Engineer: The target is tropinesterase from Xanthobacteraceae: MVPPTTDVIDTPAGAIECLRVAGGADPARGSFILLHGIQGTAASWSAVAARLGGERVILMPNLRGRGRSLSPPSPEAYTLAHFAADLHAVIEAAPAPVTLVGWSMGVLVALSYLSRHDPARLDGLVLASGTACAGTEAVWFHSDSHEGLAEEARLRAERLALSAYATPVAVAGAWQSVRNADLSAALAGIVLPTLVLHGAEDDQCPLAHGRRIAEGIPGARLDVWPGAGHNLMAQDPERFAQALLRLYAAARGDMLAATQ

The starting binder is a nanobody, numbered sequentially along its chain: EVQLVESGGGVVQPGGSLRLSCAASGFTISDYAMYWYRQAAGIERELIASILTDGATLYVDSVKGRFTISRDNSENTMYLQMNSLRAEDTGLYYCAAKNSWPYPLPQYWGQGTLVTVSS

Predicted complex (target, then binder):
């Protein structure tokens, strides 16, 4: 296995650190972009990336407030729109076509991107353990103040034993944006081949939220994992990687004849 | 046999209204996400409205506020109320249904009903 390298992608707002695994992949085959969740970093993808080996370039950006990426001091600089702009710069720098993969908050970042930007460089979409609208049913943090959210985020990271995680100010801004977002309207316009992955026991984003996404994108397939919770990449990274590879093969037309 | 049959298309003036129906047989529509697509001459079929299994409704921006999707489960029929019609709404309107989550596309399609908006 080839260890990841680190790219730096310049954006108008600052630098985005992006972990990259090429592994001898032909750039003409494009890339996977793997988007982490609200507290996570690119490191959330290491087990899945290790199993994608050689088919495509793999890009794992650290969104703002994570890793060595830009870290504005104000929570107002950490909205879904800001993350979508960071993602846009990554997509423009990536070998095309791109399969875009979002996990947890990364689903909302992907949907925010699609509501704001031309999807012409994308060949597929994977939406894992996510929501289009958190509403009152997907509650990740409870405090109403930035200070309280920062403390809650620190305690949650300790409870989850996270080795790398977003700055408290980034989490506070992101949660404020997520809790107020409804990207359901973006679903109807998505024509990309789409796979929705969701654990049946997910206590952060209820299965009904994954179902709404899959129904809202009429070309989407829903794959429900019985007994699985929120972190599918940790629970079964091999199954996750195979799902990405099957979607990629279907986009090339190779796999649909065998599975339909 | 599964069938979806659209009706209610016709010729209407700009600013007018039409109500399309999609009668389903061979399956229960409440078990399915139901969709309206339209196809203008020379372009690809586009999704315009959805009603999901939990009753949620979704619209693309070009029809939002003008069109209303609904269903009557007792009649096994879906509807599209189209108000404030514009010339660009002219096209063939299809209903579709999806319940098979392993497959990416709607399993059942109607034959289409023509809507013409012209003065």
């Amino acid at each position: 296995m080839v260890p990841p390298t680190t790219d730096v992608i310049d954006t108008p707002a600052g630098a985005i650190e992006c972990l990259r695994v090429a592994g001898g992949a032909d750039p003409a085959r494009g890339s996977f972009i793997l988007l982490h969740g609200i507290q996570g970093t690119a490191a959330s993808w290491s087990a899945v990336a290790a199993r994608l080996g050689g088919e495509r370039v793999i890009l794992m950006p650290n969104l703002r407030g994570r890793g060595r990426s830009l870290s504005p001091p104000s929570p107002e600089a950490y909205t879904l729109a800001h993350f979508a702009a960071d993602l846009h710069a990554v997509i423009e720098a990536a070998p095309a076509p791109v399969t875009l993969v979002g996990w947890s908050m990364g689903v909302l970042v992907a949907l925010s991107y699609l509501s704001r930007h031309d999807p012409a460089r994308l060949d597929g979409l994977v939406l894992a353990s996510g929501t289009a609208c958190a509403g009152t049913e997907a509650v990740w943090f409870h405090s109403d103040s930035h200070e309280g959210l920062a403390e809650e985020a620190r305690l949650r990271a300790e409870r989850l034993a996270l080795s790398a995680y977003a700055t408290p100010v980034a989490v506070a801004g992101a949660w404020q944006s997520v809790r107020n977002a409804d990207l359901s309207a973006a679903l109807a316009g998505i024509v990309l081949p789409t796979l929705v992955l969701h654990g049946a026991e997910d206590d952060q984003c209820p299965l009904a939220h994954g179902r709404r996404i899959a129904e809202g994108i009429p070309g989407a397939r829903l794959d429900v994992w019985p007994g699985a919770g929120h972190n599918l990449m940790a629970q079964d990274p091999e199954r996750f990687a195979q799902a990405l590879l099957r979607l990629y093969a279907a986009a090339r037309g190779d796999m649909l004849a065998a599975t339909q | 046999e599964v069938q979806l049959v659209e009706s209610g298309g016709g010729v209407v003036q700009p600013g007018g209204s039409l109500r399309l129906s999609c009668a389903a047989s061979g399956f229960t529509i409440s078990d399915y996400a139901m969709y309206w697509y339209r196809q203008a001459a020379g372009i690809e079929r586009e999704l315009i409205a959805s009603i999901l299994t939990d009753g949620a409704t979704l619209y693309v921006d070009s029809v939002k506020g003008r069109f209303t999707i609904s269903r009557d489960n007792s009649e096994n029929t879906m509807y599209l109320q189209m108000n404030s019609l514009r010339a660009e709404d002219t096209g063939l309107y299809y209903c579709a249904a999806k319940n098979s989550w392993p497959y990416p596309l709607p399993q059942y399609w109607g034959q289409g009903t023509l809507v013409t908006v012209s003065s």

Analyst: Every structure, and every gain, loss or lack of change in binding, is a computed estimate rather than a measurement.

Engineer: The binder's Pro102, in CDR3, grazes the target's Arg221. What happens to binding with P102W?

Analyst: It is predicted to deteriorate sharply, so the starting design remains the parent. No reliable pose emerges. Tryptophan may be too bulky for this part of the loop, but there are no contacts to confirm that.

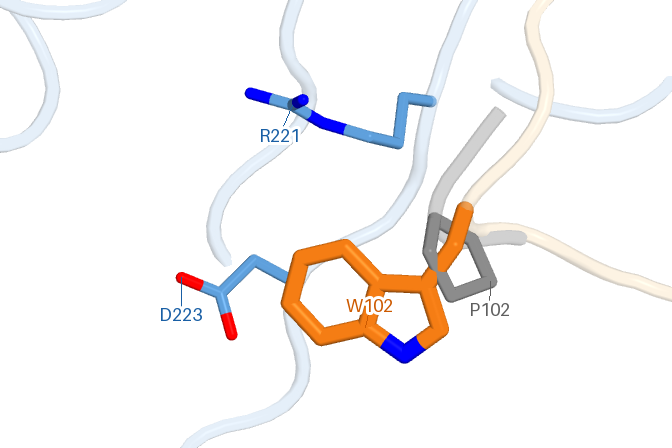
P102W is shown with the old side chain in gray, the new one in orange, and the target's Arg221 and Asp223 in blue. Here and below, any dashes link polar atoms that lie close in one sampled model; only those that persist from model to model count as bonds in the text.

Engineer: Pro102 has that light contact, and the binder's Gln107 has no consistent one. Do P102E and Q107M together leave affinity intact?

Analyst: Predicted affinity actually increases, and this becomes the parent. Glu102 finds no lasting partner, while Met107 rests against the target's Pro218. The pose shifts, letting the binder's Ser100 hydrogen-bond to target Glu215 and its Trp101 meet target Arg211. These contacts may explain the gain, though neither mutation can be credited alone.

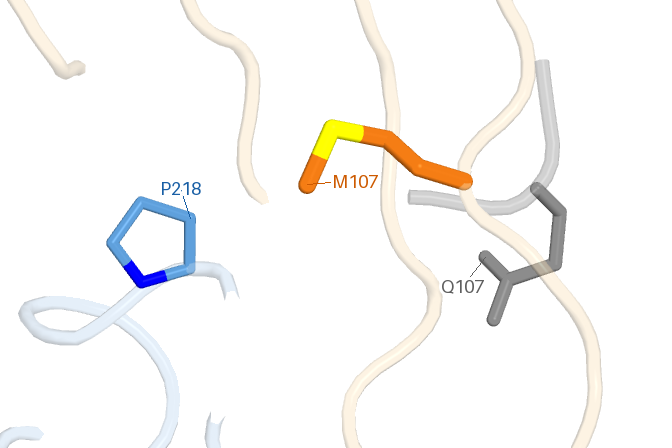
Q107M is shown with the target's Pro218.

Engineer: I'm thinking about A56L in CDR2, where the alanine has no stable contact with the target. Worth it?

Analyst: Probably, yes. A gain in binding is predicted, and A56L joins the parent. Leu56 lies against the target's Arg212, whose hydrocarbon stretch can suit a nonpolar neighbor. That seems to outweigh the loss of some packing around target Pro218.

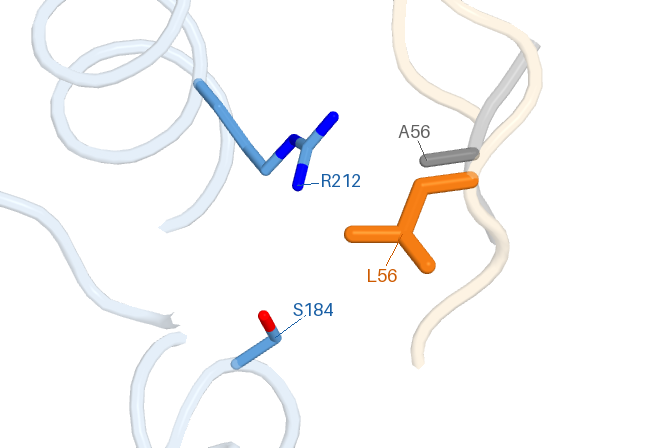
A56L is shown with the target's Ser184 and Arg212.

Engineer: The binder's Leu58 brushes the target's Ser184, Ala185, Leu187, Ala188 and Gly216. How does binding respond to L58N?

Analyst: It is expected to fall steeply, so the parent stands. Asn58 keeps only a faint contact with Ala188, the pose moves, and the binder's Leu52 loses target Gly216. A polar amide is probably a poor match for this largely nonpolar patch.

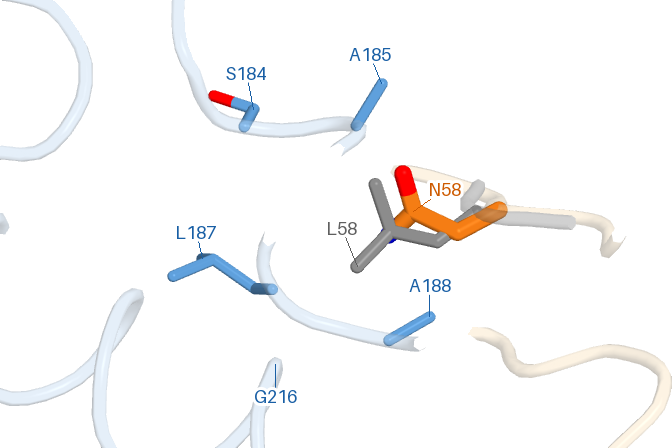
L58N is shown with the target's Ser184, Ala185, Leu187, Ala188 and Gly216.

Engineer: The binder's Ser100 sits against the target's Glu215 and hydrogen-bonds to it. Does affinity survive S100E?

Analyst: No, computed affinity drops heavily, and serine stays. Glu100 puts a negative charge close to Glu215, and the pose shifts. Repulsion between the carboxylates is the likely cause.

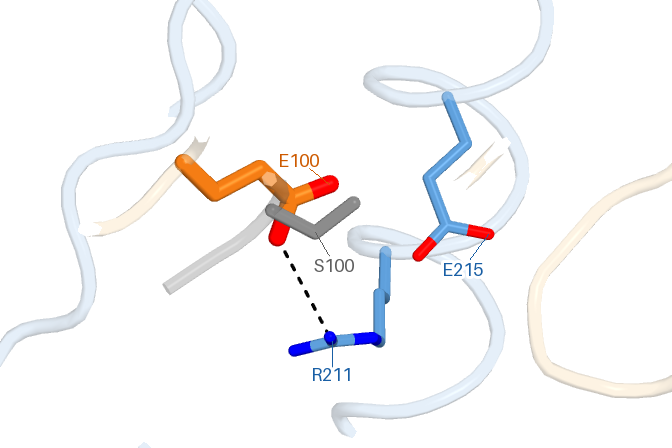
S100E is shown near the target's Arg211 and Glu215, with the old binder laid onto the new pose.

Engineer: Back to the binder's Leu58 and its light contacts around the target's Ala188 and Gly216. Is L58V worth making?

Analyst: Probably not; binding is predicted to fall a long way, and the parent is kept. The variant cannot be placed on the target with confidence. Valine is nonpolar but shorter and branched nearer the backbone, which suggests that reach and shape matter here too.

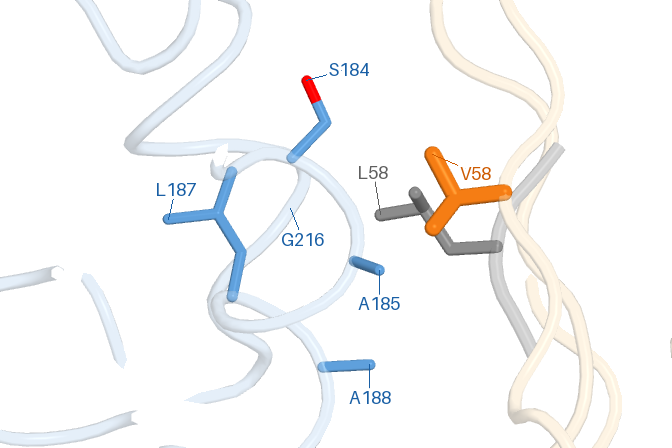
L58V is shown with the target's Ser184, Ala185, Leu187, Ala188 and Gly216.

Engineer: Ala33, in CDR1, nestles against the target's Glu215. What happens when the binder carries A33H?

Analyst: Modelled binding deteriorates greatly, so alanine stays. There is no dependable pose to inspect, but a ring may not fit where a methyl group meets the target's helix.

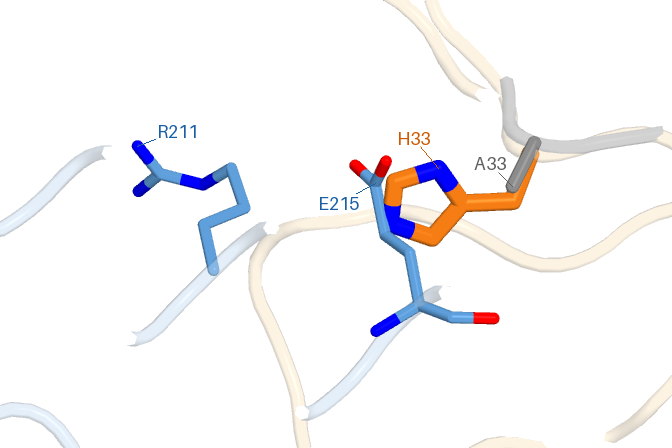
A33H is shown near the target's Arg211 and Glu215, with the variant laid onto the parent's pose.

Engineer: Thr53, in CDR2, touches the target's Glu215 and hydrogen-bonds to it through both backbone and side chain, while binder Leu58 skims its patch. Do T53H and L58M preserve affinity?

Analyst: No, a large drop is predicted, and neither is kept. His53 retains the hydrogen bonds and adds target Arg211, while Met58 contacts only Gly216 of the patch. Reduced coverage there may contribute, but this round cannot separate the mutations.

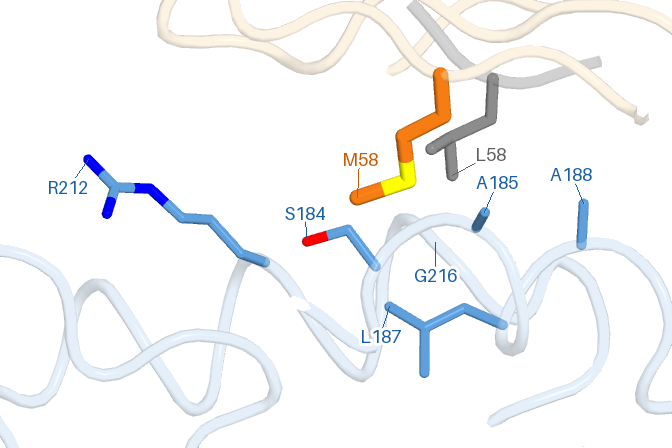
L58M is shown with target residues including Ser184, Ala188, Arg212 and Gly216.

Engineer: The binder's Tyr35 hydrogen-bonds to the backbone of target Glu215, and its Asp54 forms a salt bridge with target Arg212. Would Y35F with D54S pay off?

Analyst: Probably not; predicted binding is far weaker, and the parent stands. No trustworthy pose results. Phenylalanine lacks the hydroxyl and serine lacks the charge, so either loss, or both, could be responsible.

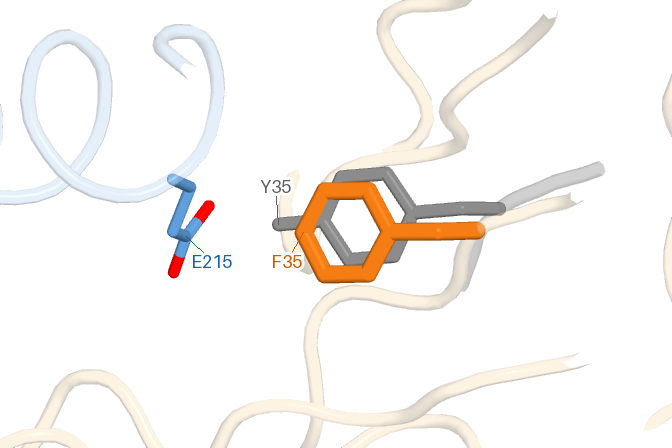
Y35F is shown with the target's Glu215.

Engineer: The binder's Leu56 leans on target Arg212, and its Leu58 lightly spans the patch around target Ala188. What do L56W and L58F do to binding?

Analyst: It is predicted to worsen severely, so both leucines stay. Trp56 contacts the target's Ser184 and Arg212, and Phe58 its Ala185 and Ala188. Those contacts don't explain the loss, though one or both rings may be too large to sit comfortably.

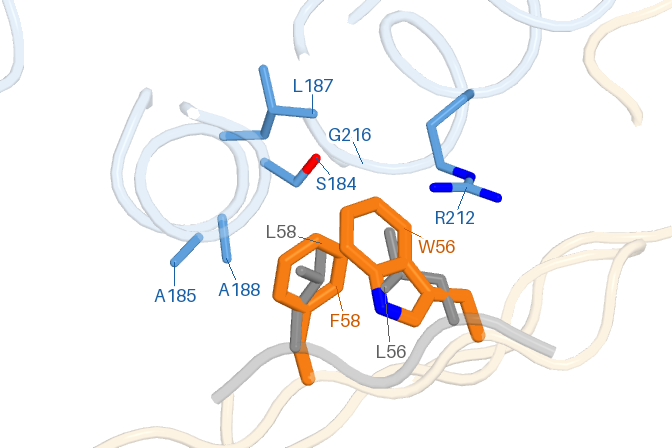
L56W and L58F are shown with target residues including Ser184, Ala185, Ala188 and Arg212.

Engineer: Tyr103, in CDR3, lies against the target's Leu222 and Val224. Does Y103F leave affinity intact?

Analyst: Yes, predicted affinity is about the same, and the parent is unchanged. Phe103 meets the target's Arg221 and Asp223 instead, and packing around target Pro218 returns. The hydroxyl appears dispensable.

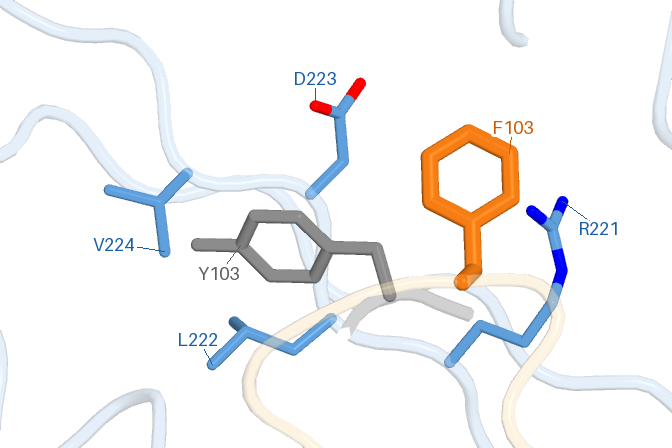
Y103F is shown with the target's Arg221, Leu222, Asp223 and Val224.

Engineer: Consider T53H alone, at the binder threonine that hydrogen-bonds to target Glu215. Worth it?

Analyst: Probably not; binding is predicted to fall, so threonine stays. His53 again keeps the hydrogen bonds and reaches target Arg211, so the contacts offer no clear cause. The loss is smaller than with T53H and L58M together, suggesting that methionine carries its own cost in that pair.

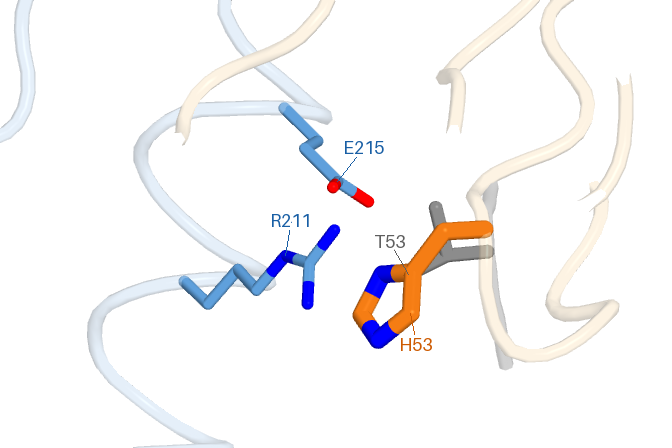
T53H is shown with the target's Arg211 and Glu215.

Engineer: Returning to the binder's Tyr103, against target Leu222 and Val224, what happens with Y103M?

Analyst: Binding is expected to stay level, and the parent keeps tyrosine. Met103 contacts the target's Asp223 and Val224. This position apparently does not need an aromatic ring.

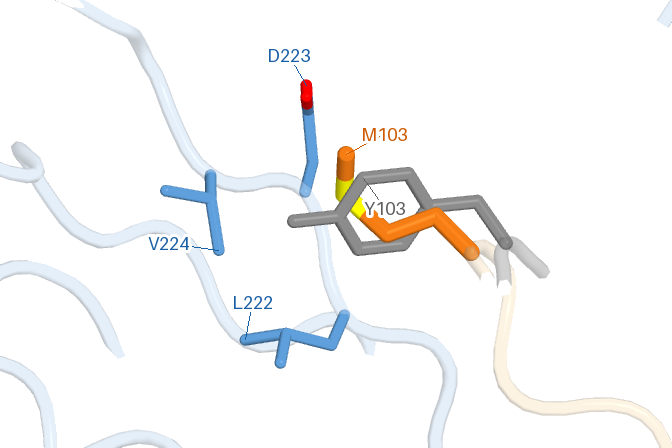
Y103M is shown with the target's Leu222, Asp223 and Val224.

Engineer: The binder's Ala33 abuts the target's Glu215. Does affinity hold with A33R?

Analyst: No, it drops sharply in the prediction, and the mutation is set aside. No convincing pose appears. Arginine could in principle pair with glutamate, but as with histidine, there is probably too little room.

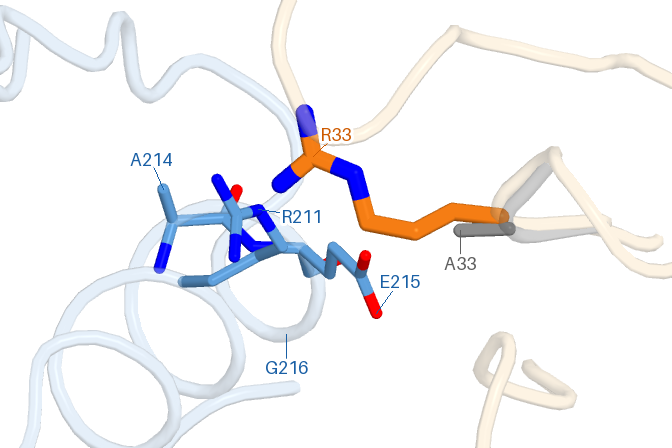
A33R is shown near the target's Arg211, Ala214, Glu215 and Gly216, with the variant laid onto the parent's pose.

Engineer: What about S100L, at the binder serine that hydrogen-bonds to target Glu215? Is it worthwhile?

Analyst: Not for binding; little change is expected, and the parent stands. Leu100 gives up the hydrogen bond but touches the target's Arg211, Ala214, Glu215 and Leu222, which may compensate. That also points to charge, more than size, as the trouble with S100E.

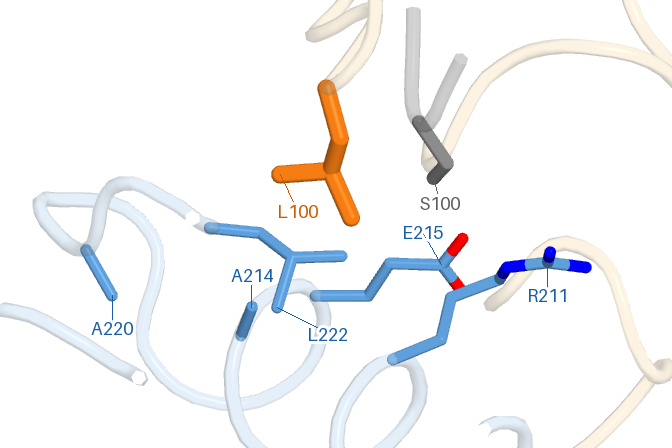
S100L is shown with the target's Arg211, Ala214, Glu215, Ala220 and Leu222.

Engineer: Leu105, in CDR3, rests on the target's Ala214 and Leu222. What happens to binding with L105D?

Analyst: It is predicted to improve, and this becomes the parent. Asp105 has no persistent target contact, but the binder's Tyr35 and Met107 regain their packing against target Pro218. The loop may settle more favorably, although the same contacts return in variants that do not improve, so they don't fully explain the gain.

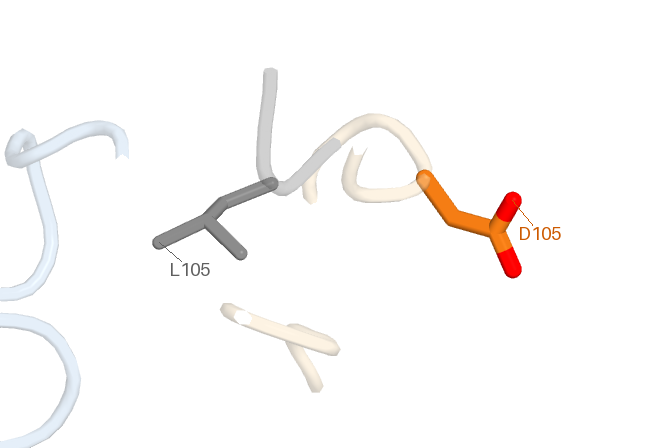
L105D is shown with the old binder laid onto the new pose and no target residue close enough to draw.

Engineer: Which design comes out best overall?

Analyst: The one carrying A56L, P102E, L105D and Q107M. Its predicted binding is far better than the start's, and its interface is modelled with confidence. Its sequence is: EVQLVESGGGVVQPGGSLRLSCAASGFTISDYAMYWYRQAAGIERELIASILTDGLTLYVDSVKGRFTISRDNSENTMYLQMNSLRAEDTGLYYCAAKNSWEYPDPMYWGQGTLVTVSS

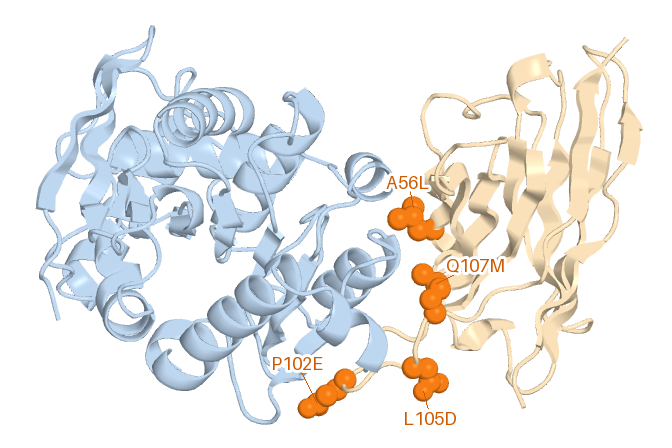
The final complex is shown with the target in pale blue, the binder in pale orange, and the side chains that differ from the start as orange spheres.

Engineer: So what does this target want from a binder?

Analyst: The predictions favor a close fit around the target's helical Glu215. The binder's Ala33 and Leu52 sit against it, Thr53 and Ser100 hydrogen-bond to it, and Tyr35 bonds to its backbone. Nearby, target Arg212 takes a salt bridge from binder Asp54 and nonpolar packing from Leu56, while binder Leu58 covers target Ser184 and Gly216.

The target's Pro218 is surrounded by the binder's Tyr35, Leu47, Lys98 and Met107, with Lys98 also hydrogen-bonding to the backbone in and beside that loop. Binder Trp101 covers target Arg211. The roles of Leu47, Leu52, Lys98 and Trp101 rest on modelled contacts alone.

On the binder, the predictions favor a small residue at 33, threonine over histidine at 53, and leucine at 56 and 58. Position 100 accepts serine or leucine, and 103 accepts tyrosine, phenylalanine or methionine. Acidic residues are accommodated at 102 and favored at 105, where they make no lasting target contact. The predictions argue against bulk at 33, tryptophan at 102, a shorter or polar residue at 58, paired aromatics at 56 and 58, a negative charge at 100, and removing the Tyr35 hydroxyl and Asp54 charge together.